# Nanobody design against an archaeal molybdopterin synthase subunit

The target was the molybdopterin synthase sulfur carrier subunit from Thermoproteota.

Target sequence: MPRVLVRFFALYQEAAGAREVELEIPEDYTILELARMLEEKFPKLRGQLVEGDRISEEARVLVNGRNIEWLDKEKTRLRDGDIVAFFPPVAGG

Starting nanobody, numbered sequentially along the chain: QVQLVESGGGSVQPGGSLRLSCVVSGYTFGDFFIGWFRQVPGKGLEWVSGILVVVGAAYYADSVKGRFTISQDNAKNTVYLQMNSLKPEDTAMYYCAADSLVRRSGGSLDYWGKGTQVTVSS

This is the structural model for those sequences.
């Protein structure tokens, strides 16, 4: 079973009530499916990570330090040992 | 190994300013989210501000927005916290911490400095 480490930063950390969580996920889970699981697990994140069938354009998501925009975006597949970091919108001031 | 050294703490009157520095050594500076946390004796650790070094994205807790500014100097491997309009409630030990975004196995994901005291009193 793949295990991933999810890290929450800034306001997402406050909403989750945790800096990180380690999760077992189905094989070939995508970042979108993980984001939906996280919104179910952490009620205060609901509606913040996912917008319809997409990751919120306001969220920044890194897999092993790389932005998913440089990978397969919502379809980025997760593997055992991946570190997934969620950052909220950049504060404009 | 990764080391973080804070400096710039001190005593100041309400409304004053201080600039904290966090010098990071040991690993590639850009692989981190670097943050400031603070602790008042008898209370838990509070996240204050952080910066995603690879892109320079800055983040703030609501309690410090508009008063504190986090920045980086990549040439010096240093993160700064400019603290303006200081209040007595900002009195705390301030810790710099680095979270690795790329490393999991065989190493720690969290690195902490020893702290620098900030005291705001009239």
């Amino acid at each position: 079973m793949p295990r991933v480490l999810v890290r929450f930063f800034a306001l997402y950390q406050e909403a989750a009530g945790a800096r990180e969580v380690e999760l077992e996920i189905p094989e070939d889970y995508t970042i979108l499916e993980l984001a939906r699981m996280l919104e179910e697990k952490f009620p205060k994140l609901r509606g913040q990570l996912v917008e319809g069938d997409r990751i919120s354009e306001e969220a920044r998501v890194l897999v092993n330090g790389r932005n998913i925009e440089w990978l397969d975006k919502e379809k980025t597949r997760l593997r055992d040992g991946d570190i997934v970091a969620f950052f909220p919108p950049v504060a404009g001031g | 190994q990764v080391q973080l050294v804070e400096s710039g703490g001190g005593s100041v009157q309400p409304g004053g300013s201080l600039r904290l520095s966090c010098v990071v050594s040991g690993y590639t500076f850009g692989d981190f989210f670097i943050g400031w946390f603070r602790q008042v004796p008898g209370k838990g650790l509070e996240w204050v501000s952080g910066i995603l070094v690879v892109v320079g994205a800055a983040y703030y807790a609501d309690s410090v927005k508009g008063r504190f500014t986090i920045s980086q100097d990549n040439a010096k491997n240093t993160v700064y916290l400019q603290m303006n309009s200081l209040k007595p409630e900002d009195t705390a030990m301030y810790y710099c911490a680095a979270d690795s975004l790329v490393r999991r196995s065989g190493g720690s994901l969290d690195y902490w400095g020893k702290g620098t005291q900030v005291t705001v009193s009239s």

Binding was never measured, and every structure and outcome here came from a structure prediction model.

## 1. Val55Glu

The first substitution replaced Val55 in CDR2, which had no assignable contacts because the starting nanobody could not be placed reliably on the target. Predicted affinity rose sharply, and this mutant became the parent. Glu55 formed a salt bridge with target Arg60 and lay against target Asn67, with a hydrogen bond to it. A carboxylate probably anchored the loop at this polar patch as valine could not.

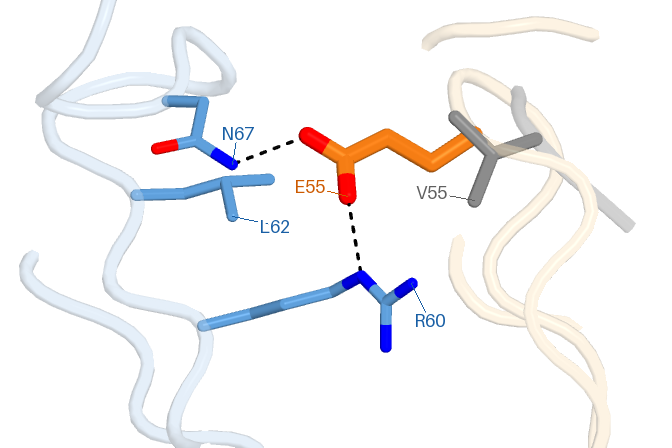
Val55Glu, with the old side chain gray, the new one orange, and target Arg60, Leu62 and Asn67 blue. These views use one predicted model apiece and draw its polar contacts as dashes; the text goes by what most predictions agree on, which may be fewer bonds.

## 2. Tyr59Gly

Tyr59 in CDR2 rested against target Ala10, Phe87, Pro88 and Val90 and hydrogen-bonded to the Pro88 backbone. With glycine there, the nanobody was far less likely to bind, by the model, and the parent was kept. No reliable binding mode remained, presumably because both the ring's broad hydrophobic contact and its hydrogen bond were gone.

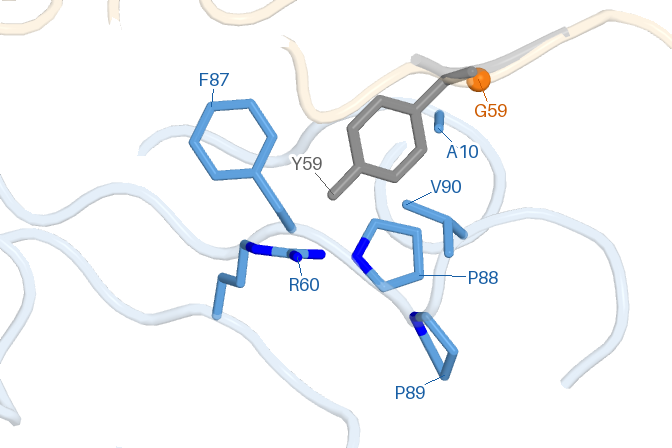
Tyr59Gly overlaid on the parent's pose, with target Ala10, Phe87, Pro88 and Val90.

## 3. Asp110Glu

Asp110 in CDR3, which only grazed target Arg7, was lengthened to glutamate. Predicted affinity rose, and Glu110 was carried forward. The new side chain had no consistent partner on the target, so the contacts did not explain the gain.

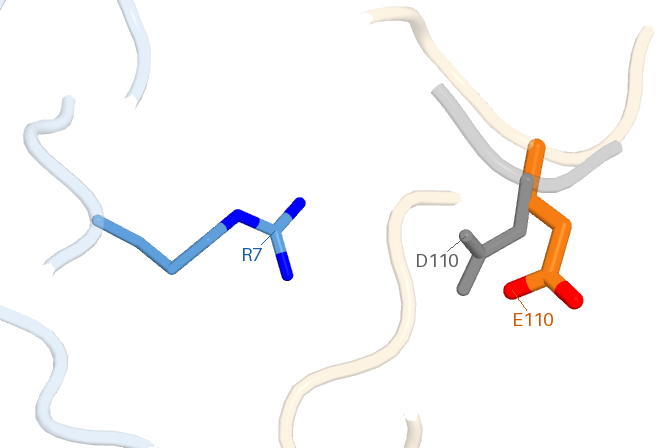
Asp110Glu with target Arg7.

## 4. Leu52Ile, Leu101Met, Gly106Ser and Gly107Ile

Leu52 in CDR2 sat against target Leu62 and Phe87. In CDR3, Leu101 contacted target Phe9 and Phe87 and shared a backbone hydrogen bond with target Gly65. Binder Gly106 brushed target Glu20, to which the Gly107 backbone hydrogen-bonded.

Predicted affinity fell steeply, and none of the four was kept. The model could not settle on a complex. Reshaping the leucines may have spoiled the hydrophobic fit, or losing the glycines may have strained the loop, but these effects could not be separated.

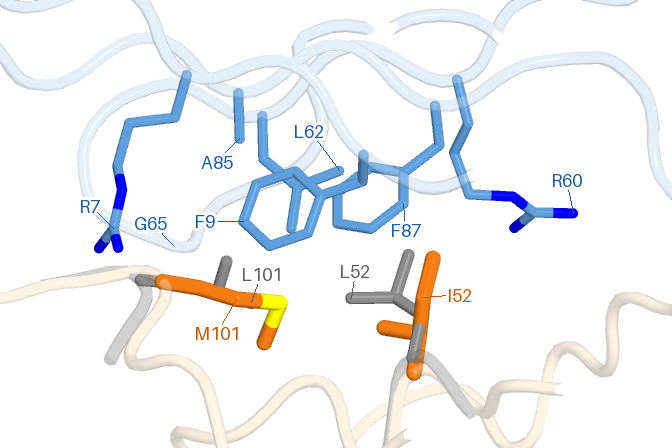
Leu101Met and Leu52Ile with target Phe9, Leu62, Gly65 and Phe87.

## 5. Phe33Val and Ser105Pro

Phe33 in CDR1 lay against target Phe9 and Phe87, while Ser105 in CDR3 lightly touched target Arg7, Arg19 and Glu20. By the model, the double mutant was much less likely to bind, and it was dropped. Val33 still reached both rings, and Pro105 made no lasting contact. The nanobody shifted, pulling Ala57, Leu101 and Arg104 off target Arg60, Phe9 and Leu5, respectively. The smaller valine may have caused the shift, though it was not tested alone.

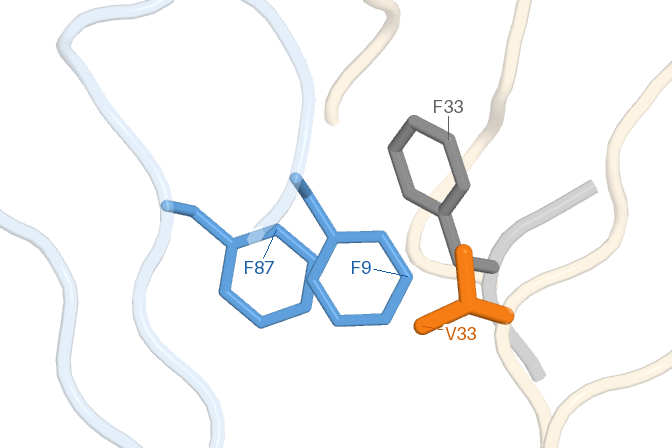
Phe33Val with target Phe9 and Phe87.

## 6. Leu52Met and Asp99Leu

Leu52 contacted target Leu62 and Phe87, and Asp99 in CDR3 formed salt bridges with target Arg7 and Arg19 while resting on target Phe9. Predicted affinity fell, so the parent stayed.

Met52 kept the same partners, but Leu99 only skimmed those of aspartate. In a shifted pose, CDR3 gained contacts with target Asn64, Gly81 and Arg7, while CDR2 lost packing on target Arg60 and the hydrogen bond to target Asn67. The CDR2 losses may have outweighed the gains, with neither substitution identifiable as the cause.

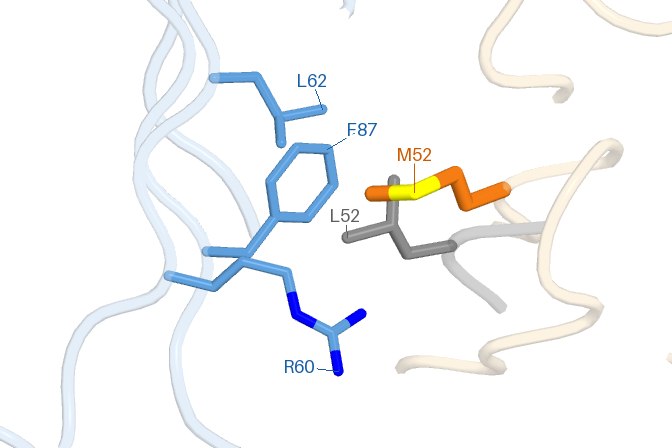
Leu52Met with target Arg60, Leu62 and Phe87.

## 7. Val54Ile and Ser105Pro

Val54 in CDR2 just reached target Leu62 and Gly65, and Ser105 grazed target Arg7, Arg19 and Glu20. The model made this mutant more likely to bind, and it became the parent.

Ile54 touched the same residues just as lightly, and Pro105 had no regular partner. Elsewhere, binder Arg103 gained a hydrogen bond to the target Gly81 backbone and packing on target Ile83, and the binder's Leu109 backbone bonded to target Arg7. Binder Arg104 left target Leu5 and Glu22, and Glu55 lost its packing on target Arg60. Proline may have reshaped CDR3 favorably, but the credit belonged to the pair.

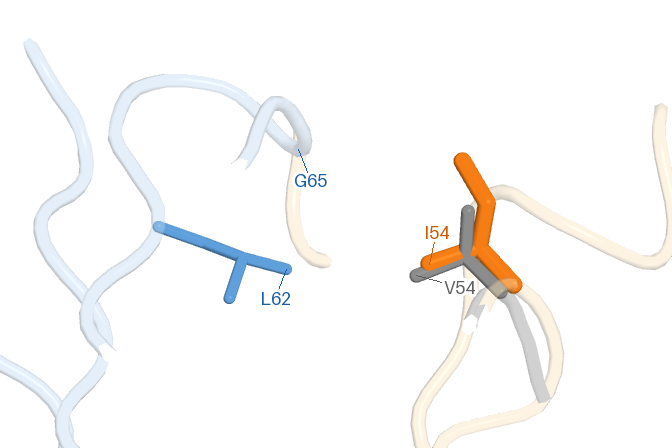
Val54Ile with target Leu62 and Gly65.

## 8. Leu52Met and Arg103Thr

Leu52 sat on target Leu62 and Phe87, while Arg103 bonded to the target Gly81 backbone and lay along target Ile83. A large fall in predicted affinity left the parent in place. The mutant had no dependable placement. Threonine was probably too short to replace arginine's contacts, although Met52 could also have contributed.

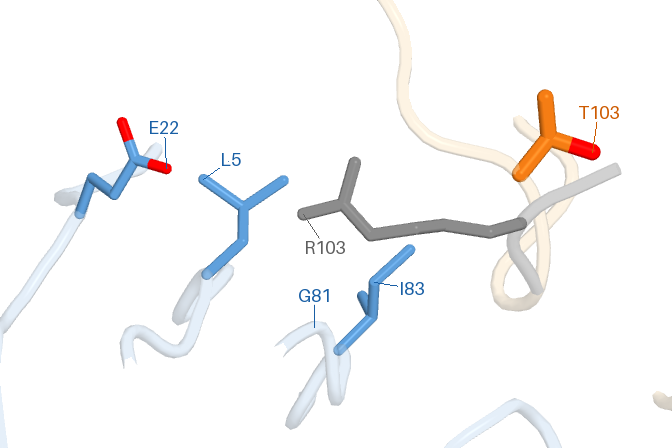
Arg103Thr with target Leu5, Glu22, Gly81 and Ile83.

## 9. Leu52Phe, Ala57Glu, Ala58Arg and Ser100Ala

In CDR2, Leu52 contacted target Leu62 and Phe87, Ala57 met target Arg60, and Ala58 brushed target Val90. In CDR3, the Ser100 backbone hydrogen-bonded to target Arg7. This combination was far less likely to bind, by the model, and was discarded. No convincing complex emerged. Three larger side chains may have crowded the CDR2 face, though none was tested separately.

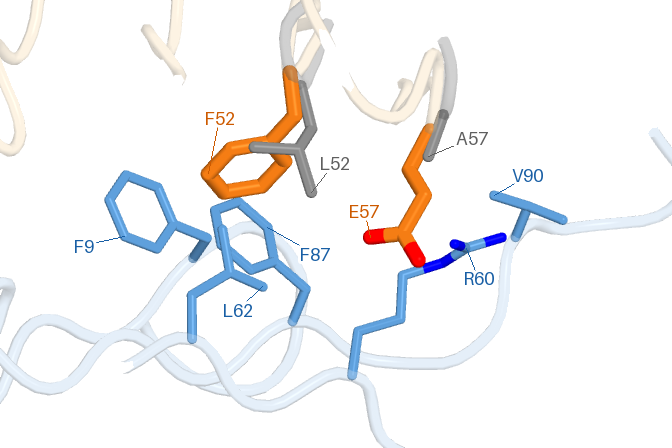
Leu52Phe and Ala57Glu overlaid on the parent's pose, with target Arg60, Leu62, Phe87 and Val90.

## 10. Phe33Tyr

This substitution added a hydroxyl to Phe33, whose ring lay against target Phe9 and Phe87. Predicted affinity fell, and the parent kept phenylalanine. Tyr33 touched the same two rings, so the contacts gave no reason for the decline.

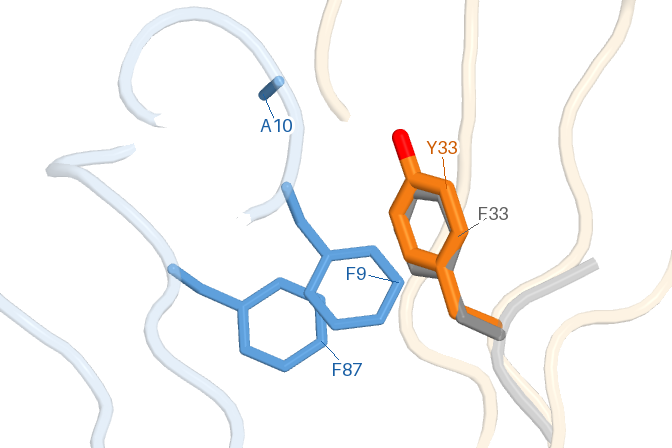
Phe33Tyr with target Phe9, Ala10 and Phe87.

## 11. Phe33Ile, Asp99Gln, Leu101Val and Leu109Trp

Phe33 and Leu101 both covered target Phe9 and Phe87. Asp99 lay against target Arg7 and Phe9 and paired with the charges of Arg7 and Arg19. The backbones of binder Leu101 and Leu109 bonded to target Gly65 and Arg7, respectively.

Predicted affinity dropped sharply, and the parent was retained. The model no longer placed the nanobody with confidence. Shrinking two side chains over the target's aromatic patch was one plausible cause among the four changes.

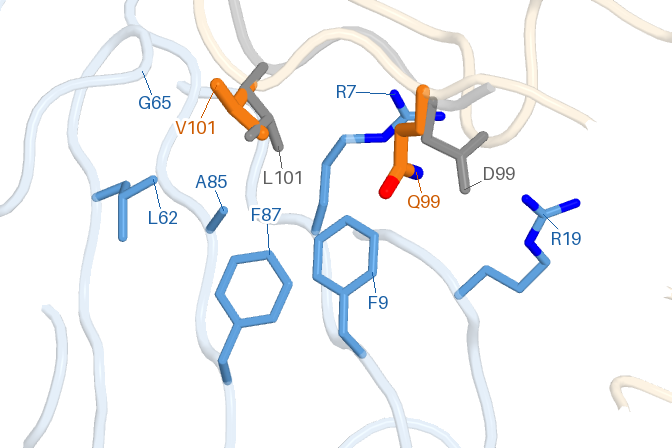
Leu101Val and Asp99Gln overlaid on the parent's pose, with target Arg7, Phe9, Arg19, Gly65 and Phe87.

## 12. Glu110Asp

Glu110, which in this parent formed a salt bridge with target Arg19, was returned to aspartate. Predicted affinity was essentially unchanged, and the parent kept Glu110. Asp110 paired with target Arg7 instead, while binder Asp99 lost its packing and salt bridge with that arginine. The exchanges may have roughly cancelled.

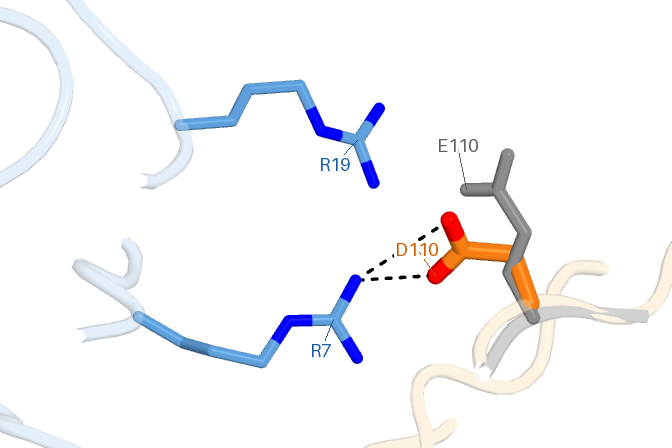
Glu110Asp with target Arg7 and Arg19.

## 13. Leu101Ile

Leu101 rested on target Phe9 and Phe87, with its backbone bonded to that of target Gly65. Isoleucine made binding less likely, by the model, and was not adopted. It kept those contacts and added packing on Gly65. Binder Arg103 reached target Leu5, while Asp99 lost its packing on target Arg7. Branching nearer the backbone may have fitted less comfortably despite the added contacts.

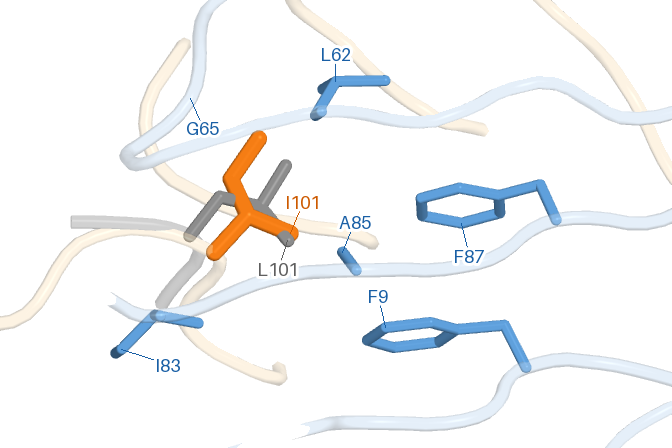
Leu101Ile with target Phe9, Gly65 and Phe87.

## 14. Glu110Trp

Tryptophan replaced Glu110, the salt-bridge partner of target Arg19. Predicted affinity fell, and glutamate stayed. Trp110 lay against the same arginine, but its neutral ring apparently did not make up for the lost charge pairing.

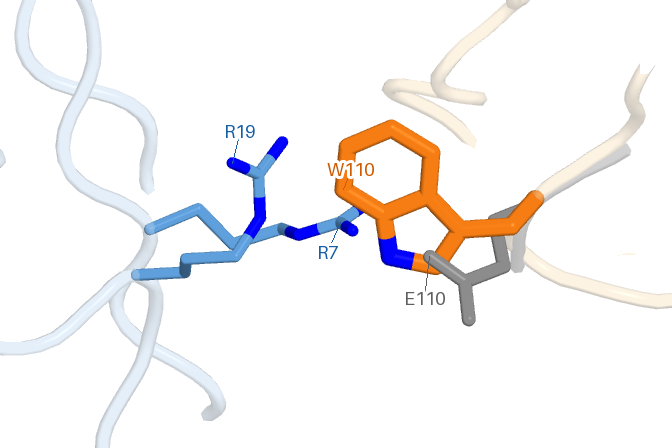
Glu110Trp with target Arg7 and Arg19.

## 15. Phe33Tyr, Asp99Leu, Ser108Glu and Glu110Asp

Phe33 contacted target Phe9 and Phe87, and Asp99 lay against target Arg7 and Phe9, with salt bridges to Arg7 and Arg19. Binder Ser108 had no stable contact, and Glu110 paired with target Arg19. Together the substitutions raised predicted affinity, and all four entered the parent.

Tyr33 kept both aromatic partners, Leu99 rested on target Phe9, Glu108 found no steady partner, and Asp110 paired with target Arg7. Binder Leu109 traded its backbone bond to Arg7 for packing on target Ile83. Leucine may have extended the hydrophobic contact while Asp110 supplied a nearby charge. Tyr33 had been unfavorable alone, so it was not necessarily helping here.

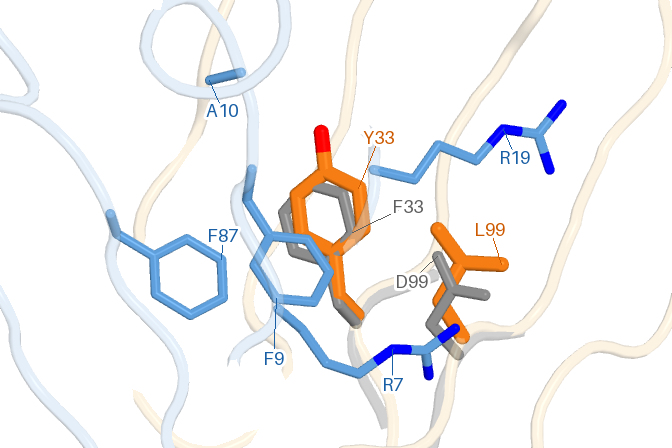
Asp99Leu and Phe33Tyr with target Arg7, Phe9, Arg19 and Phe87.

## 16. Leu99Asp

Leu99, which sat against target Phe9, was reverted to aspartate. The mutant was less likely to bind, by the model, so leucine remained. Asp99 still touched Phe9 and regained a salt bridge with target Arg19, but binder Leu109 came off target Ile83. This isolated a benefit of leucine in this parent, probably because a nonpolar group suited the edge of the aromatic patch better than a carboxylate that had to shed water.

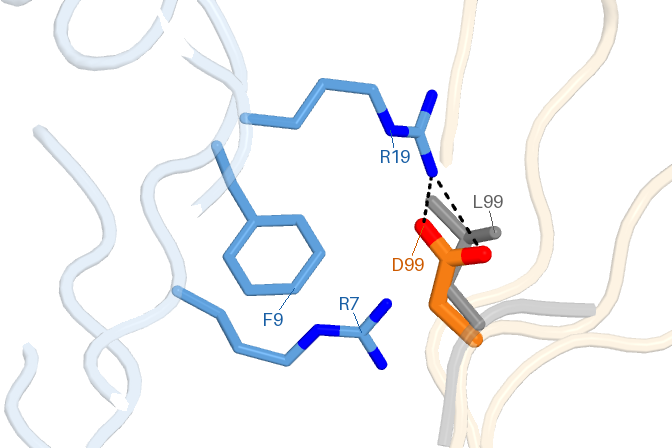
Leu99Asp with target Arg7, Phe9 and Arg19.

## 17. Glu55His

Glu55 held target Arg60 through a salt bridge and target Asn67 through packing and a hydrogen bond. With histidine, predicted affinity fell steeply, and the parent stood. His55 merely leaned on Arg60, and binder Ala57 and Leu109 lost their contacts with target Arg60 and Ile83, respectively. Like the original valine, histidine lacked the negative charge that this site appeared to favor.

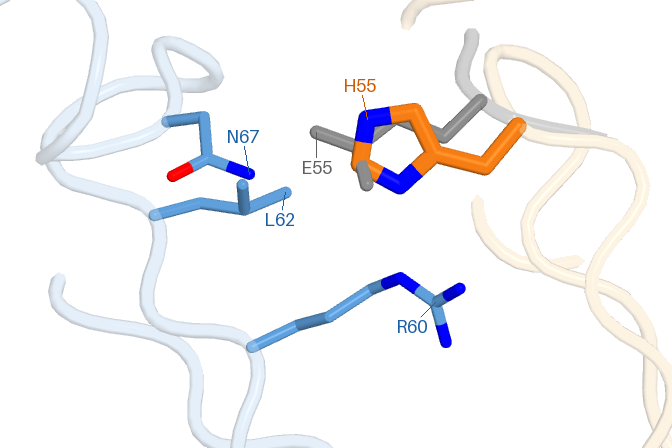
Glu55His with target Arg60, Leu62 and Asn67.

## 18. Ser100Tyr

Ser100 hydrogen-bonded to target Arg7 through its backbone. The model rated the tyrosine mutant far less likely to bind, and it was set aside. The bond survived, and binder Arg103 even gained packing on target Gly81, so the contacts did not account for the loss.

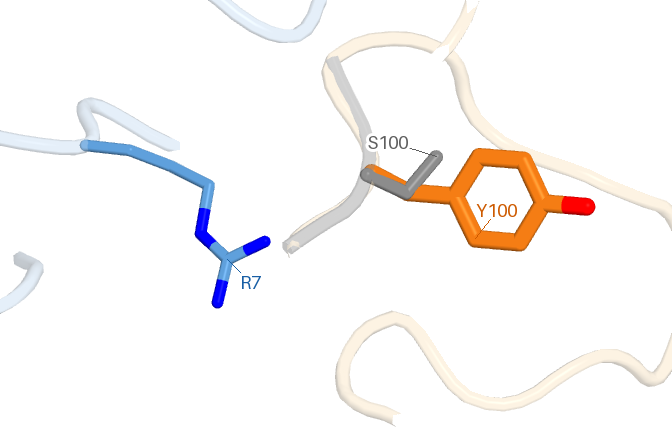
Ser100Tyr with target Arg7.

## 19. Ile54Met and Leu101Tyr

Ile54 lightly touched target Leu62, while Leu101 covered target Phe9 and Phe87 and bonded to the target Gly65 backbone. Predicted affinity fell, and neither substitution was kept.

Met54 had no persistent contact. Tyr101 retained leucine's interactions and also pressed on target Leu62 and Gly65, and framework Trp47 reached target Glu14. However, binder Leu52 and Ala57 came off target Leu62 and Arg60, and Glu55 lost its hydrogen bond to target Asn67. The larger ring may have displaced CDR2, though Met54 could have shared the blame.

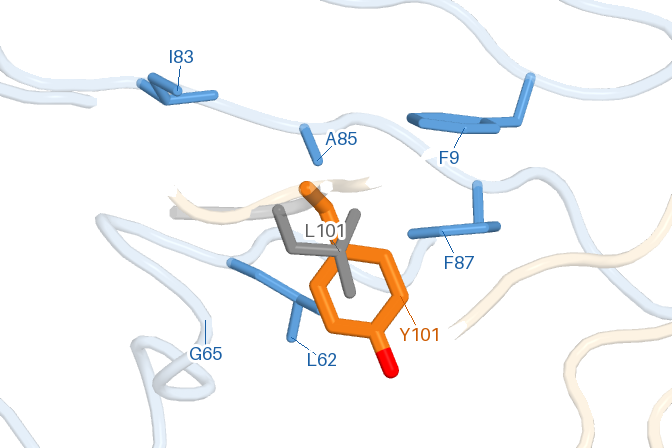
Leu101Tyr with target Phe9, Leu62, Gly65 and Phe87.

## The final design and what the target favored

Mutant 15 was the best overall, with a confidently modelled interface and a predicted affinity far above that of the start. It carried Phe33Tyr, Val54Ile, Val55Glu, Asp99Leu, Ser105Pro and Ser108Glu, with position 110 back at aspartate.

Final sequence: QVQLVESGGGSVQPGGSLRLSCVVSGYTFGDFYIGWFRQVPGKGLEWVSGILVIEGAAYYADSVKGRFTISQDNAKNTVYLQMNSLKPEDTAMYYCAALSLVRRPGGELDYWGKGTQVTVSS

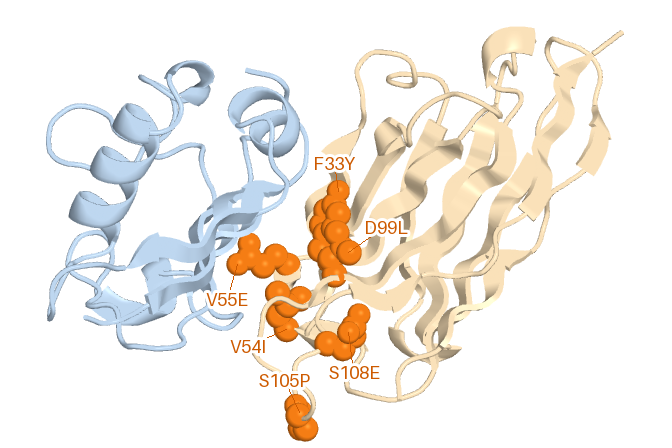
The final complex, with the target pale blue, the nanobody pale orange, and side chains that differ from the start as orange spheres.

The predictions favored hydrophobic cover for target Phe9, Leu62 and Phe87, supplied by binder leucines at 52, 99 and 101 and an aromatic ring at 33. Tyr59 extended that cover to the target loop around Pro88, and framework Trp47, which was never varied, lay on target Ala10 and Leu11. Acids were favored around this core, above all Glu55 facing target Arg60 and Asn67, and also aspartate or glutamate at 110 near target Arg7 and Arg19. CDR3 added hydrogen bonds from the backbones of a small Ser100 and of Leu101, and from the long Arg103.

Single substitutions argued most strongly against losing the Tyr59 side chain, removing the charge at 55 or placing a bulky ring at 100, and more moderately against Ile101 and Trp110. Replacing Leu52, shrinking residue 33, shortening Arg103 and enlarging residues 57 and 58 also looked unfavorable, but were tried only in combinations. Extra contacts did not by themselves raise predicted affinity, particularly when CDR2 lost part of its hold around target Arg60 and Asn67.